# Nanobody substitutions against a polymerase beta nucleotidyltransferase domain

The target is a polymerase beta nucleotidyltransferase domain-containing protein from Bacillota.

Target sequence: MNFGISSKSMEMIINTLMGKKEIEKAAIFGSRSMGNYKNGSDIDIVVYGTYITQEIVNQLSIELNELLPLPYYFDIVHYEALTHDGLKEHIDKFSKTFYNIKS

Starting nanobody: QVQLQESGGGLVQAGGSLRLSCAASERSIIYFRMGWYRQAPGKEREFVATIRPNGNTRYADSVKGRFTISRDNAKNTVYLQMNSLKPEDTAVYYCAALDLGSYVADIYWGQGTQVTVSS

Structure prediction before any mutation:
Amino acid sequence: MNFGISSKSMEMIINTLMGKKEIEKAAIFGSRSMGNYKNGSDIDIVVYGTYITQEIVNQLSIELNELLPLPYYFDIVHYEALTHDGLKEHIDKFSKTFYNIKS
Amino acid sequence: QVQLQESGGGLVQAGGSLRLSCAASERSIIYFRMGWYRQAPGKEREFVATIRPNGNTRYADSVKGRFTISRDNAKNTVYLQMNSLKPEDTAVYYCAALDLGSYVADIYWGQGTQVTVSS
């Protein structure tokens, strides 16, 4: 089981990401990447792509949190828009990639 | 790295049928989860169908009963049989390969093939 997320749920997450061509890579960070999560813990996802807009991030958040039948709460962060060095360093050091566009 | 090329798109009247092909090269697809996605103008790309290495399939609700995904591992090719086509099926159809050999879903996309369903 990846990050405490069921395989059915992971499939829905991946399909949602695949719908947004601007997303080139995605990783889990925070407690779920470090293995110290609880069942109610947020799923922290960082998405990568220079063409990702805030609208795309908002749409992704709505789909994952509101529209899809997923039993989790998601926090979505756009890597290239980050200005907080501490969060950037955490993501660089501890995030675990689960989605990557190769071609 | 796997390279994917779709074919078989075209113009068809509502109620008609088309068969799309996705030929893969560079690597065998026997361990890949293969899928079809589509994108209509002005819309997000959406899931259509997937087939796992073991042959298990899954479909979007909008196409269940009308579309059938299949794979021929010997020809390194995936197919989408589309029956009872409707104007809302009009889109560019993309083949995707998901490499499940690791814990990372590495995604490979084809170039797309246009399907146009006229009323």

All structures here are computed, and the effects on binding are predictions that no experiment has checked.

Trial 1. Ile30Ser changes a CDR1 residue of the nanobody (numbered sequentially along the chain) that has no steady contact with the target. The variant ranks better than the starting design and becomes the parent, the best design so far on which the next substitution is made. Ser30 does not engage the target either, so the contacts don't explain the gain. A small polar side chain may simply suit this loop better than a branched hydrophobic one.

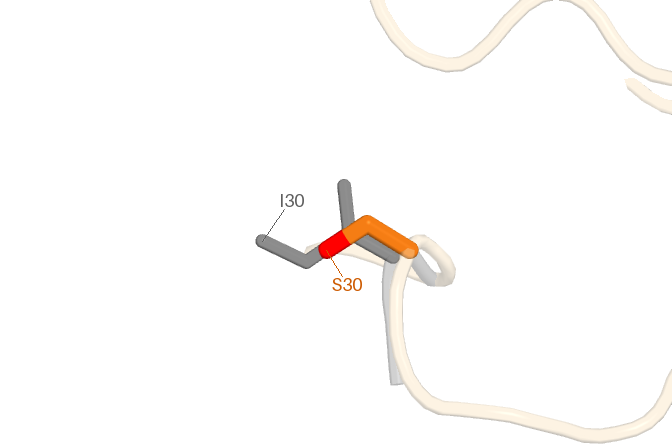
Ile30Ser, with the old side chain in gray and the new one in orange; target residues are blue in close-ups, but none is near enough to appear here. Each close-up shows one of several predicted models, with close polar atoms joined by dashes; some don't hold up in repeat predictions, and the text doesn't count them.

Trial 2. Phe32Leu replaces an aromatic ring in CDR1 with a smaller aliphatic group, again at a position with no lasting target contact. This is predicted to stabilize the complex, and it is carried forward. Leu32 makes no steady contact of its own. Any benefit is presumably indirect, perhaps through the way CDR1 settles against the rest of the nanobody.

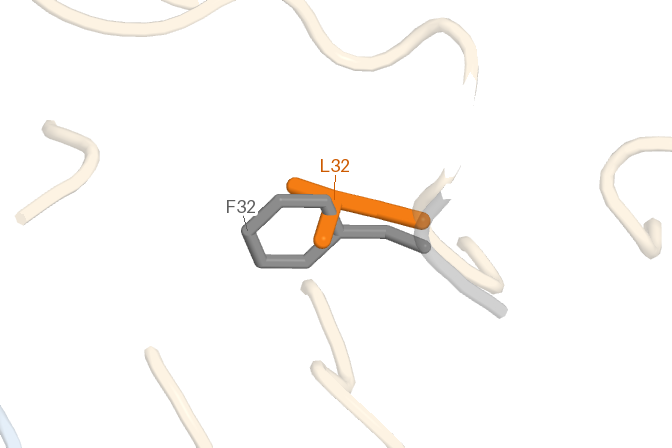
Phe32Leu, with no target residue close enough to be drawn.

Trial 3. Ile107Leu swaps one isomer for another in CDR3. Ile107 packs against target Met18, Tyr99 and Ile101, while its backbone hydrogen-bonds to the backbone of target Asn100 and Lys102. The variant ranks far worse, and the parent stays. Leu107 keeps the same partners, but contacts shift elsewhere. Nanobody Tyr37 loses its hydrogen bond to target Asn15, Arg45 loses its bond to the target Met18 backbone, and Glu44 stops packing against target Lys20. In exchange, nanobody Arg33 hydrogen-bonds to target Asn15 and Leu98 reaches target Ile14. Moving the side-chain branch probably changes how the nanobody seats, at the expense of its framework contacts.

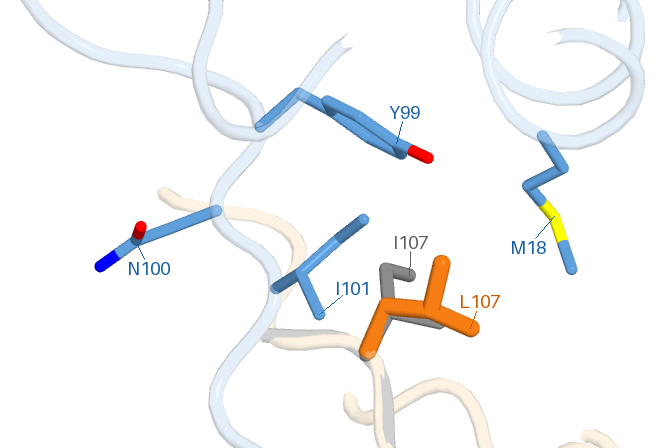
Ile107Leu beside target Met18, Tyr99, Asn100 and Ile101.

Trial 4. Arg58Asn replaces a CDR2 arginine that forms a salt bridge with Glu11 on a target helix. The ranking is essentially unchanged, and the parent keeps its arginine. The shorter, neutral Asn58 only grazes Glu11. This salt bridge looks dispensable, possibly because nanobody Arg33 and Arg52 are also placed to pair with the same carboxylate.

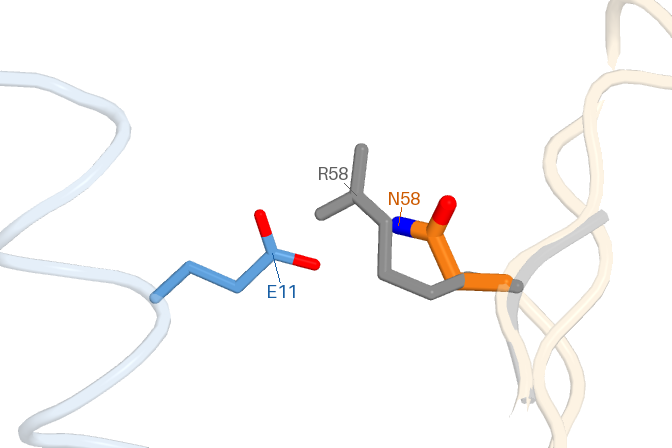
Arg58Asn beside target Glu11.

Trial 5. Val104Tyr+Ile107Val enlarges one CDR3 side chain and trims another. Val104 rests on target Thr97 and Phe98, and Ile107 lies against target Met18, Tyr99 and Ile101. The pair ranks worse than the parent and is dropped. Tyr104 still touches Phe98 but no longer packs against Thr97, while Val107 retains the packing partners and backbone hydrogen bonds of isoleucine. The ring may fit the target strand poorly, or valine may underfill the hydrophobic site, but this trial cannot separate the two effects.

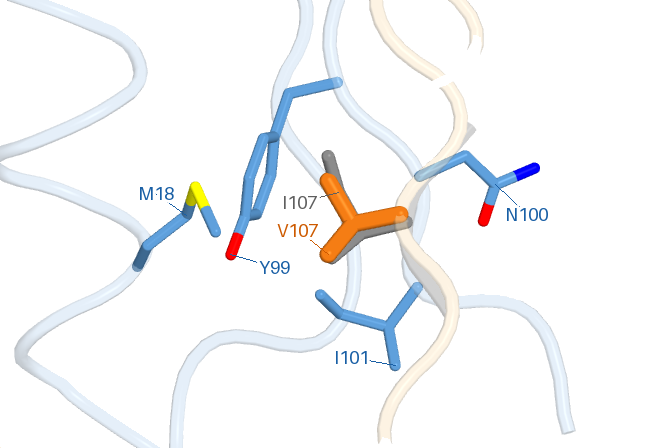
Ile107Val with target Met18, Tyr99, Asn100 and Ile101.

Trial 6. Ile107Ser puts a small hydroxyl-bearing side chain where isoleucine meets target Met18, Tyr99 and Ile101. It is predicted to destabilize the complex severely and is not kept. The modeling finds no reliable placement for the nanobody, so there are no new contacts to describe. Serine could in principle make the same backbone hydrogen bonds, which suggests that the pairing needs support from a well-fitted hydrophobic side chain.

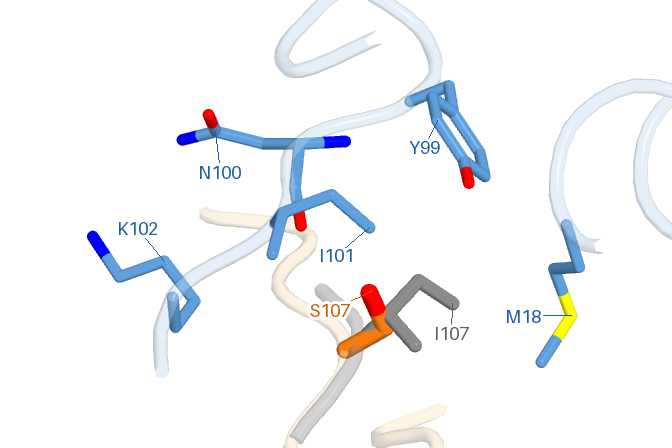
Ile107Ser overlaid on the parent's pose, with target Met18 and Tyr99 through Lys102.

Trial 7. Asp106Arg reverses the charge of a CDR3 residue that lies against target Lys102. The result ranks far worse, leaving the parent in place. How this variant would sit on the target is uncertain. Aspartate is electrostatically compatible with a nearby lysine even without a defined salt bridge, whereas arginine brings a like charge and more bulk, so repulsion or crowding is a plausible cause.

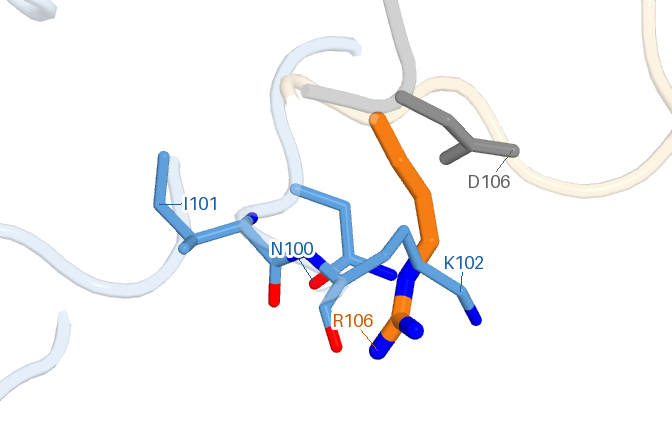
Asp106Arg placed on the parent's pose, near target Asn100, Ile101 and Lys102.

Trial 8. Arg33Thr shortens and neutralizes a CDR1 residue that is salt-bridged to target Glu11. The variant ranks about level with the parent and is not adopted. Thr33 has no persistent target contact. As with Arg58Asn, the remaining arginines may be enough to satisfy Glu11, although neither trial shows that they could be removed together.

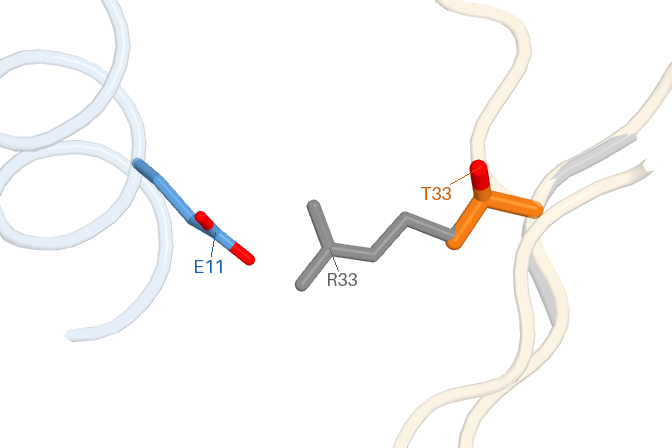
Arg33Thr next to target Glu11.

Trial 9. Leu98Trp introduces a large indole ring in CDR3, where leucine packs against Met18 on the target helix. This ranks far below the parent and is discarded. No dependable binding arrangement emerges. In the parent, nanobody Tyr37, Ile107 and Trp109 also gather around that methionine, so there is probably too little room for another large ring.

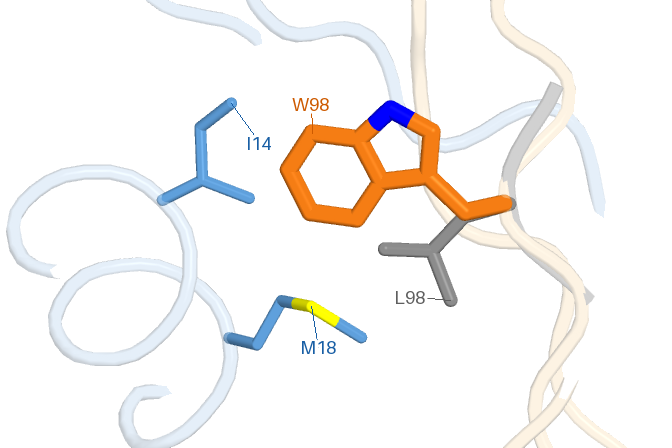
Leu98Trp superimposed on the parent's pose, with target Ile14 and Met18.

Trial 10. Arg33Tyr+Leu98Trp combines that tryptophan with an aromatic residue in CDR1. In the parent, Arg33 pairs with target Glu11 and Leu98 touches target Met18. A large destabilization is predicted, and neither substitution is kept. The nanobody again cannot be positioned with confidence. Leu98Trp alone does similar damage and could account for this result. Tyr33 does not rescue it, and its own effect is unknown.

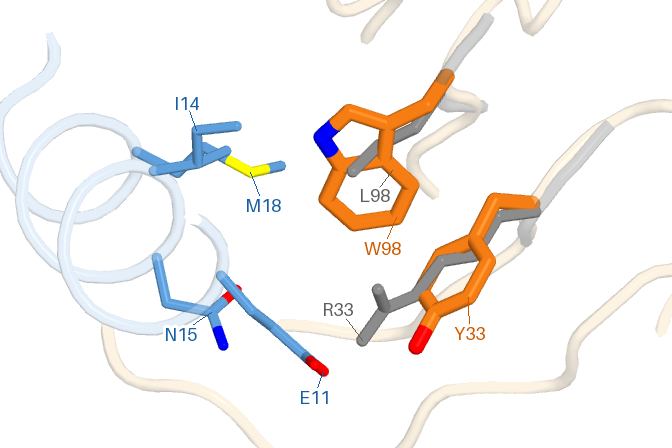
Arg33Tyr+Leu98Trp on the parent's pose, with target Glu11, Ile14, Asn15 and Met18.

Trial 11. Leu98Asn exchanges the leucine against target Met18 for a polar side chain of roughly similar size and shape. The variant ranks far worse, so Leu98 stays. The modeled complex is too uncertain to read contacts from. An amide is costly to shield from water without good hydrogen-bond partners, and a methionine side chain offers little in return. Together with the tryptophan result, this suggests that both size and nonpolar character matter here.

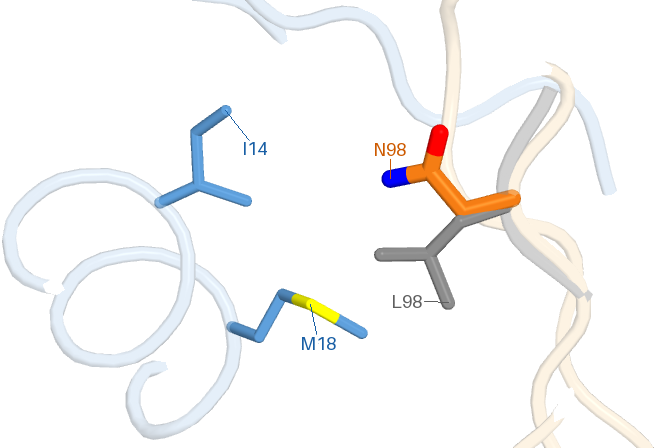
Leu98Asn overlaid on the parent's pose, near target Ile14 and Met18.

Trial 12. Asp106Leu+Ile107Asp reverses the order of an acidic and a hydrophobic residue in CDR3. Asp106 touches target Lys102, and Ile107 faces target Met18, Tyr99 and Ile101. The combination is predicted to destabilize the complex greatly and is set aside. It yields no trustworthy binding geometry. Neighboring side chains in an extended strand point in opposite directions, so the swap would likely aim a carboxylate at the hydrophobic patch while taking one away from the lysine. Either change could contribute.

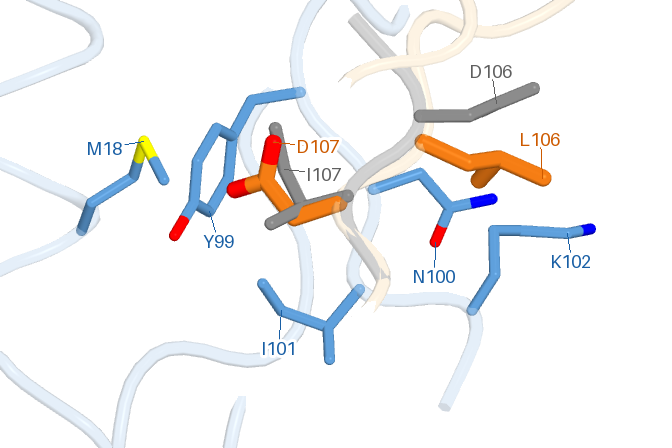
Asp106Leu+Ile107Asp on the parent's pose, with target Met18 and Tyr99 through Lys102.

Trial 13. Tyr103Arg+Val104Ala alters adjacent CDR3 residues. Tyr103 only brushes target Met1, Thr97 and Phe98, whereas Val104 packs against Thr97 and Phe98. This variant ranks far worse, and the parent is retained. Its position on the target is unresolved. Alanine offers less packing surface and favors strands less than valine does, while arginine adds charge near nonpolar groups. Both are reasonable explanations, and neither substitution is tested alone.

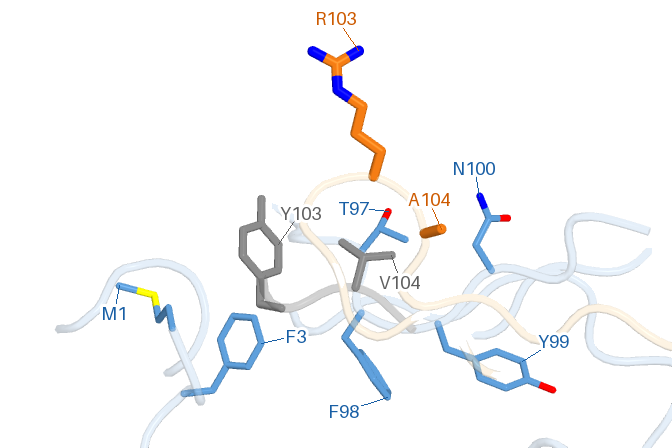
Tyr103Arg+Val104Ala placed on the parent's pose, with target Met1, Phe3 and Thr97 through Asn100.

Trial 14. Val104Trp replaces the compact valine on target Thr97 and Phe98 with the largest side chain available. It ranks far worse than the parent and goes no further. The prediction does not settle on a reliable complex. The indole may crowd the target strand and disturb the adjacent backbone hydrogen bonds from nanobody Ala105 to target Phe98 and Asn100. A preference for valine's size and shape would also fit the tyrosine and alanine variants, though those carry other changes.

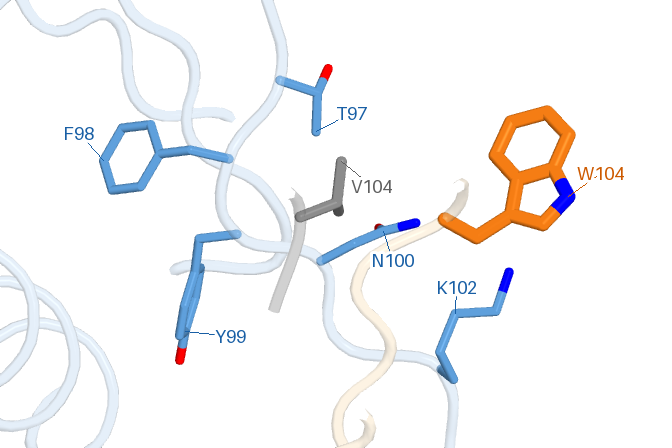
Val104Trp superimposed on the parent's pose, with target Thr97 through Asn100 and Lys102.

Trial 15. Asn54Asp+Gly101Ser adds a negative charge in CDR2 and replaces a glycine in CDR3. Neither original residue contacts the target consistently. The pair is predicted to stabilize the complex, and this variant becomes the parent. Asp54 and Ser101 also lack steady target contacts, so no direct interaction explains the result. Serine might restrain CDR3, or aspartate might favor the local shape of CDR2, but the gain can be assigned only to the pair.

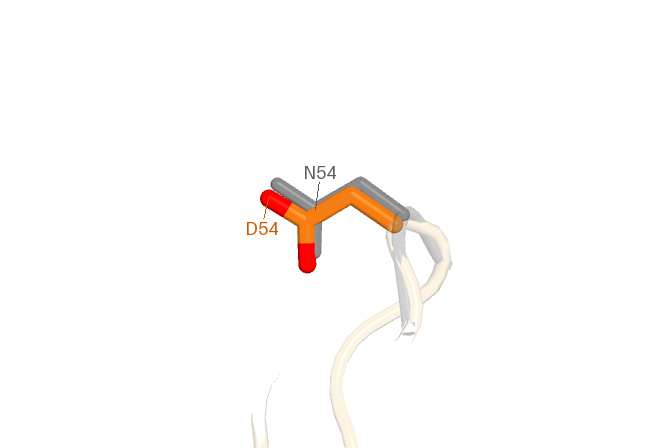
Asn54Asp, with no target residue near enough to be shown.

Trial 16. Leu98Asp+Val104Ala changes the CDR3 leucine against target Met18 and the valine against target Thr97 and Phe98. Compared with the new parent it ranks far worse, and it is dropped. There is no dependable arrangement to inspect. A charge beside Met18 is probably unfavorable, in keeping with Leu98Asn, and reduced packing at position 104 may add to the cost.

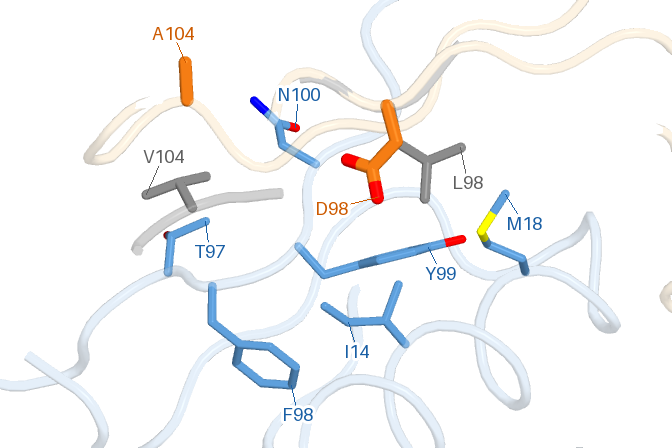
Leu98Asp+Val104Ala on the parent's pose, with target Ile14, Met18 and Thr97 through Asn100.

Trial 17. Leu98Ile+Tyr108Leu places aliphatic side chains at two CDR3 positions, where Leu98 contacts target Met18 and Tyr108 lies against target Lys102. The substitutions are predicted to destabilize the complex strongly, so the parent stands. Both new residues keep those partners. Elsewhere, nanobody Val104 gains packing against target Tyr99 and Asp106 gains a hydrogen bond to target Asn100, while Trp109 loses its backbone hydrogen bond with target Ser103. CDR3 may sit differently along the target strand, but these contacts do not clearly explain so large a drop or show which substitution is responsible.

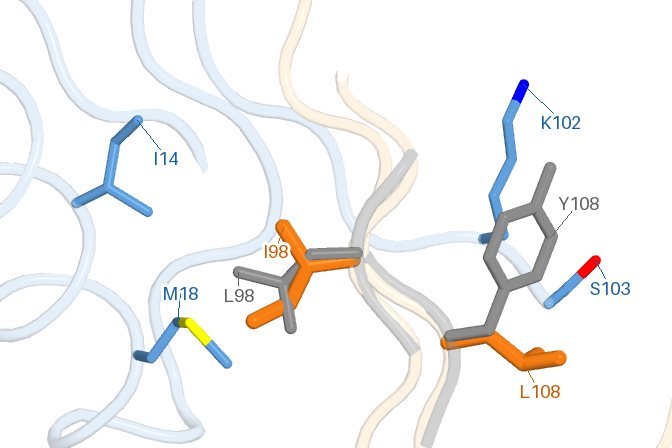
Leu98Ile+Tyr108Leu with target Ile14, Met18, Lys102 and Ser103.

The best design overall is the one from trial 15, carrying Ile30Ser+Phe32Leu+Asn54Asp+Gly101Ser. It ranks far better than the starting nanobody, and its interface is predicted with confidence.

Final nanobody: QVQLQESGGGLVQAGGSLRLSCAASERSISYLRMGWYRQAPGKEREFVATIRPDGNTRYADSVKGRFTISRDNAKNTVYLQMNSLKPEDTAVYYCAALDLSSYVADIYWGQGTQVTVSS

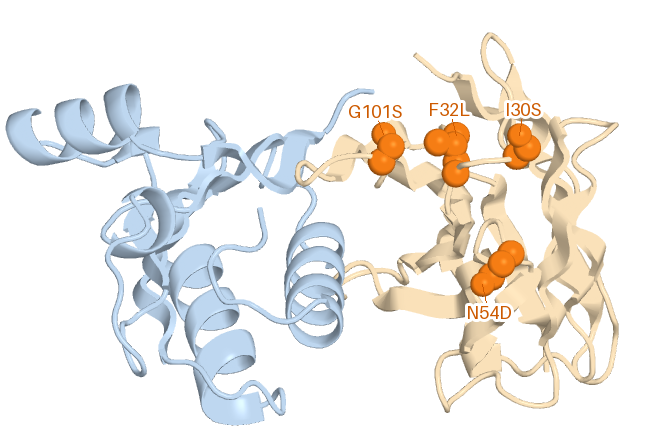
The whole final complex, with the target in pale blue, the nanobody in pale orange and the side chains that differ from the start as orange spheres.

The predictions favor a binder that runs CDR3 alongside the target's C-terminal strand while covering Met18 on the nearby helix. The backbone of nanobody Ala105 pairs with target Phe98 and Asn100, that of Ile107 with target Asn100 and Lys102, and that of Trp109 with target Ser103. Nanobody Tyr37, Leu98, Ile107 and Trp109 surround the methionine. The framework also supplies polar contacts, though no trial varies them: Tyr37 to target Asn15, Glu44 to target Lys20, and Arg45 to the target backbone at Met18 and Gly19.

On the nanobody, the favored side chains are isoleucine at 107, a medium-sized nonpolar leucine at 98, a compact valine at 104 and an aspartate at 106 beside target Lys102. Tyr103, which packs against target Met1 and Phe3 in the final model, and Tyr108 are sensible to keep, although they are changed only in pairs. Nanobody Arg33, Arg52 and Arg58 form salt bridges with target Glu11, but either Arg33 or Arg58 can be replaced with little predicted effect.

The predictions argue against bulky aromatics at 98 or 104, polar or charged residues at 98 or 107, and arginine at 106. Even leucine at 107 ranks far worse, so hydrophobicity without the matching shape appears insufficient. What they favor is leaving the CDR3 contact residues intact and adjusting loop positions that make no steady contact with the target.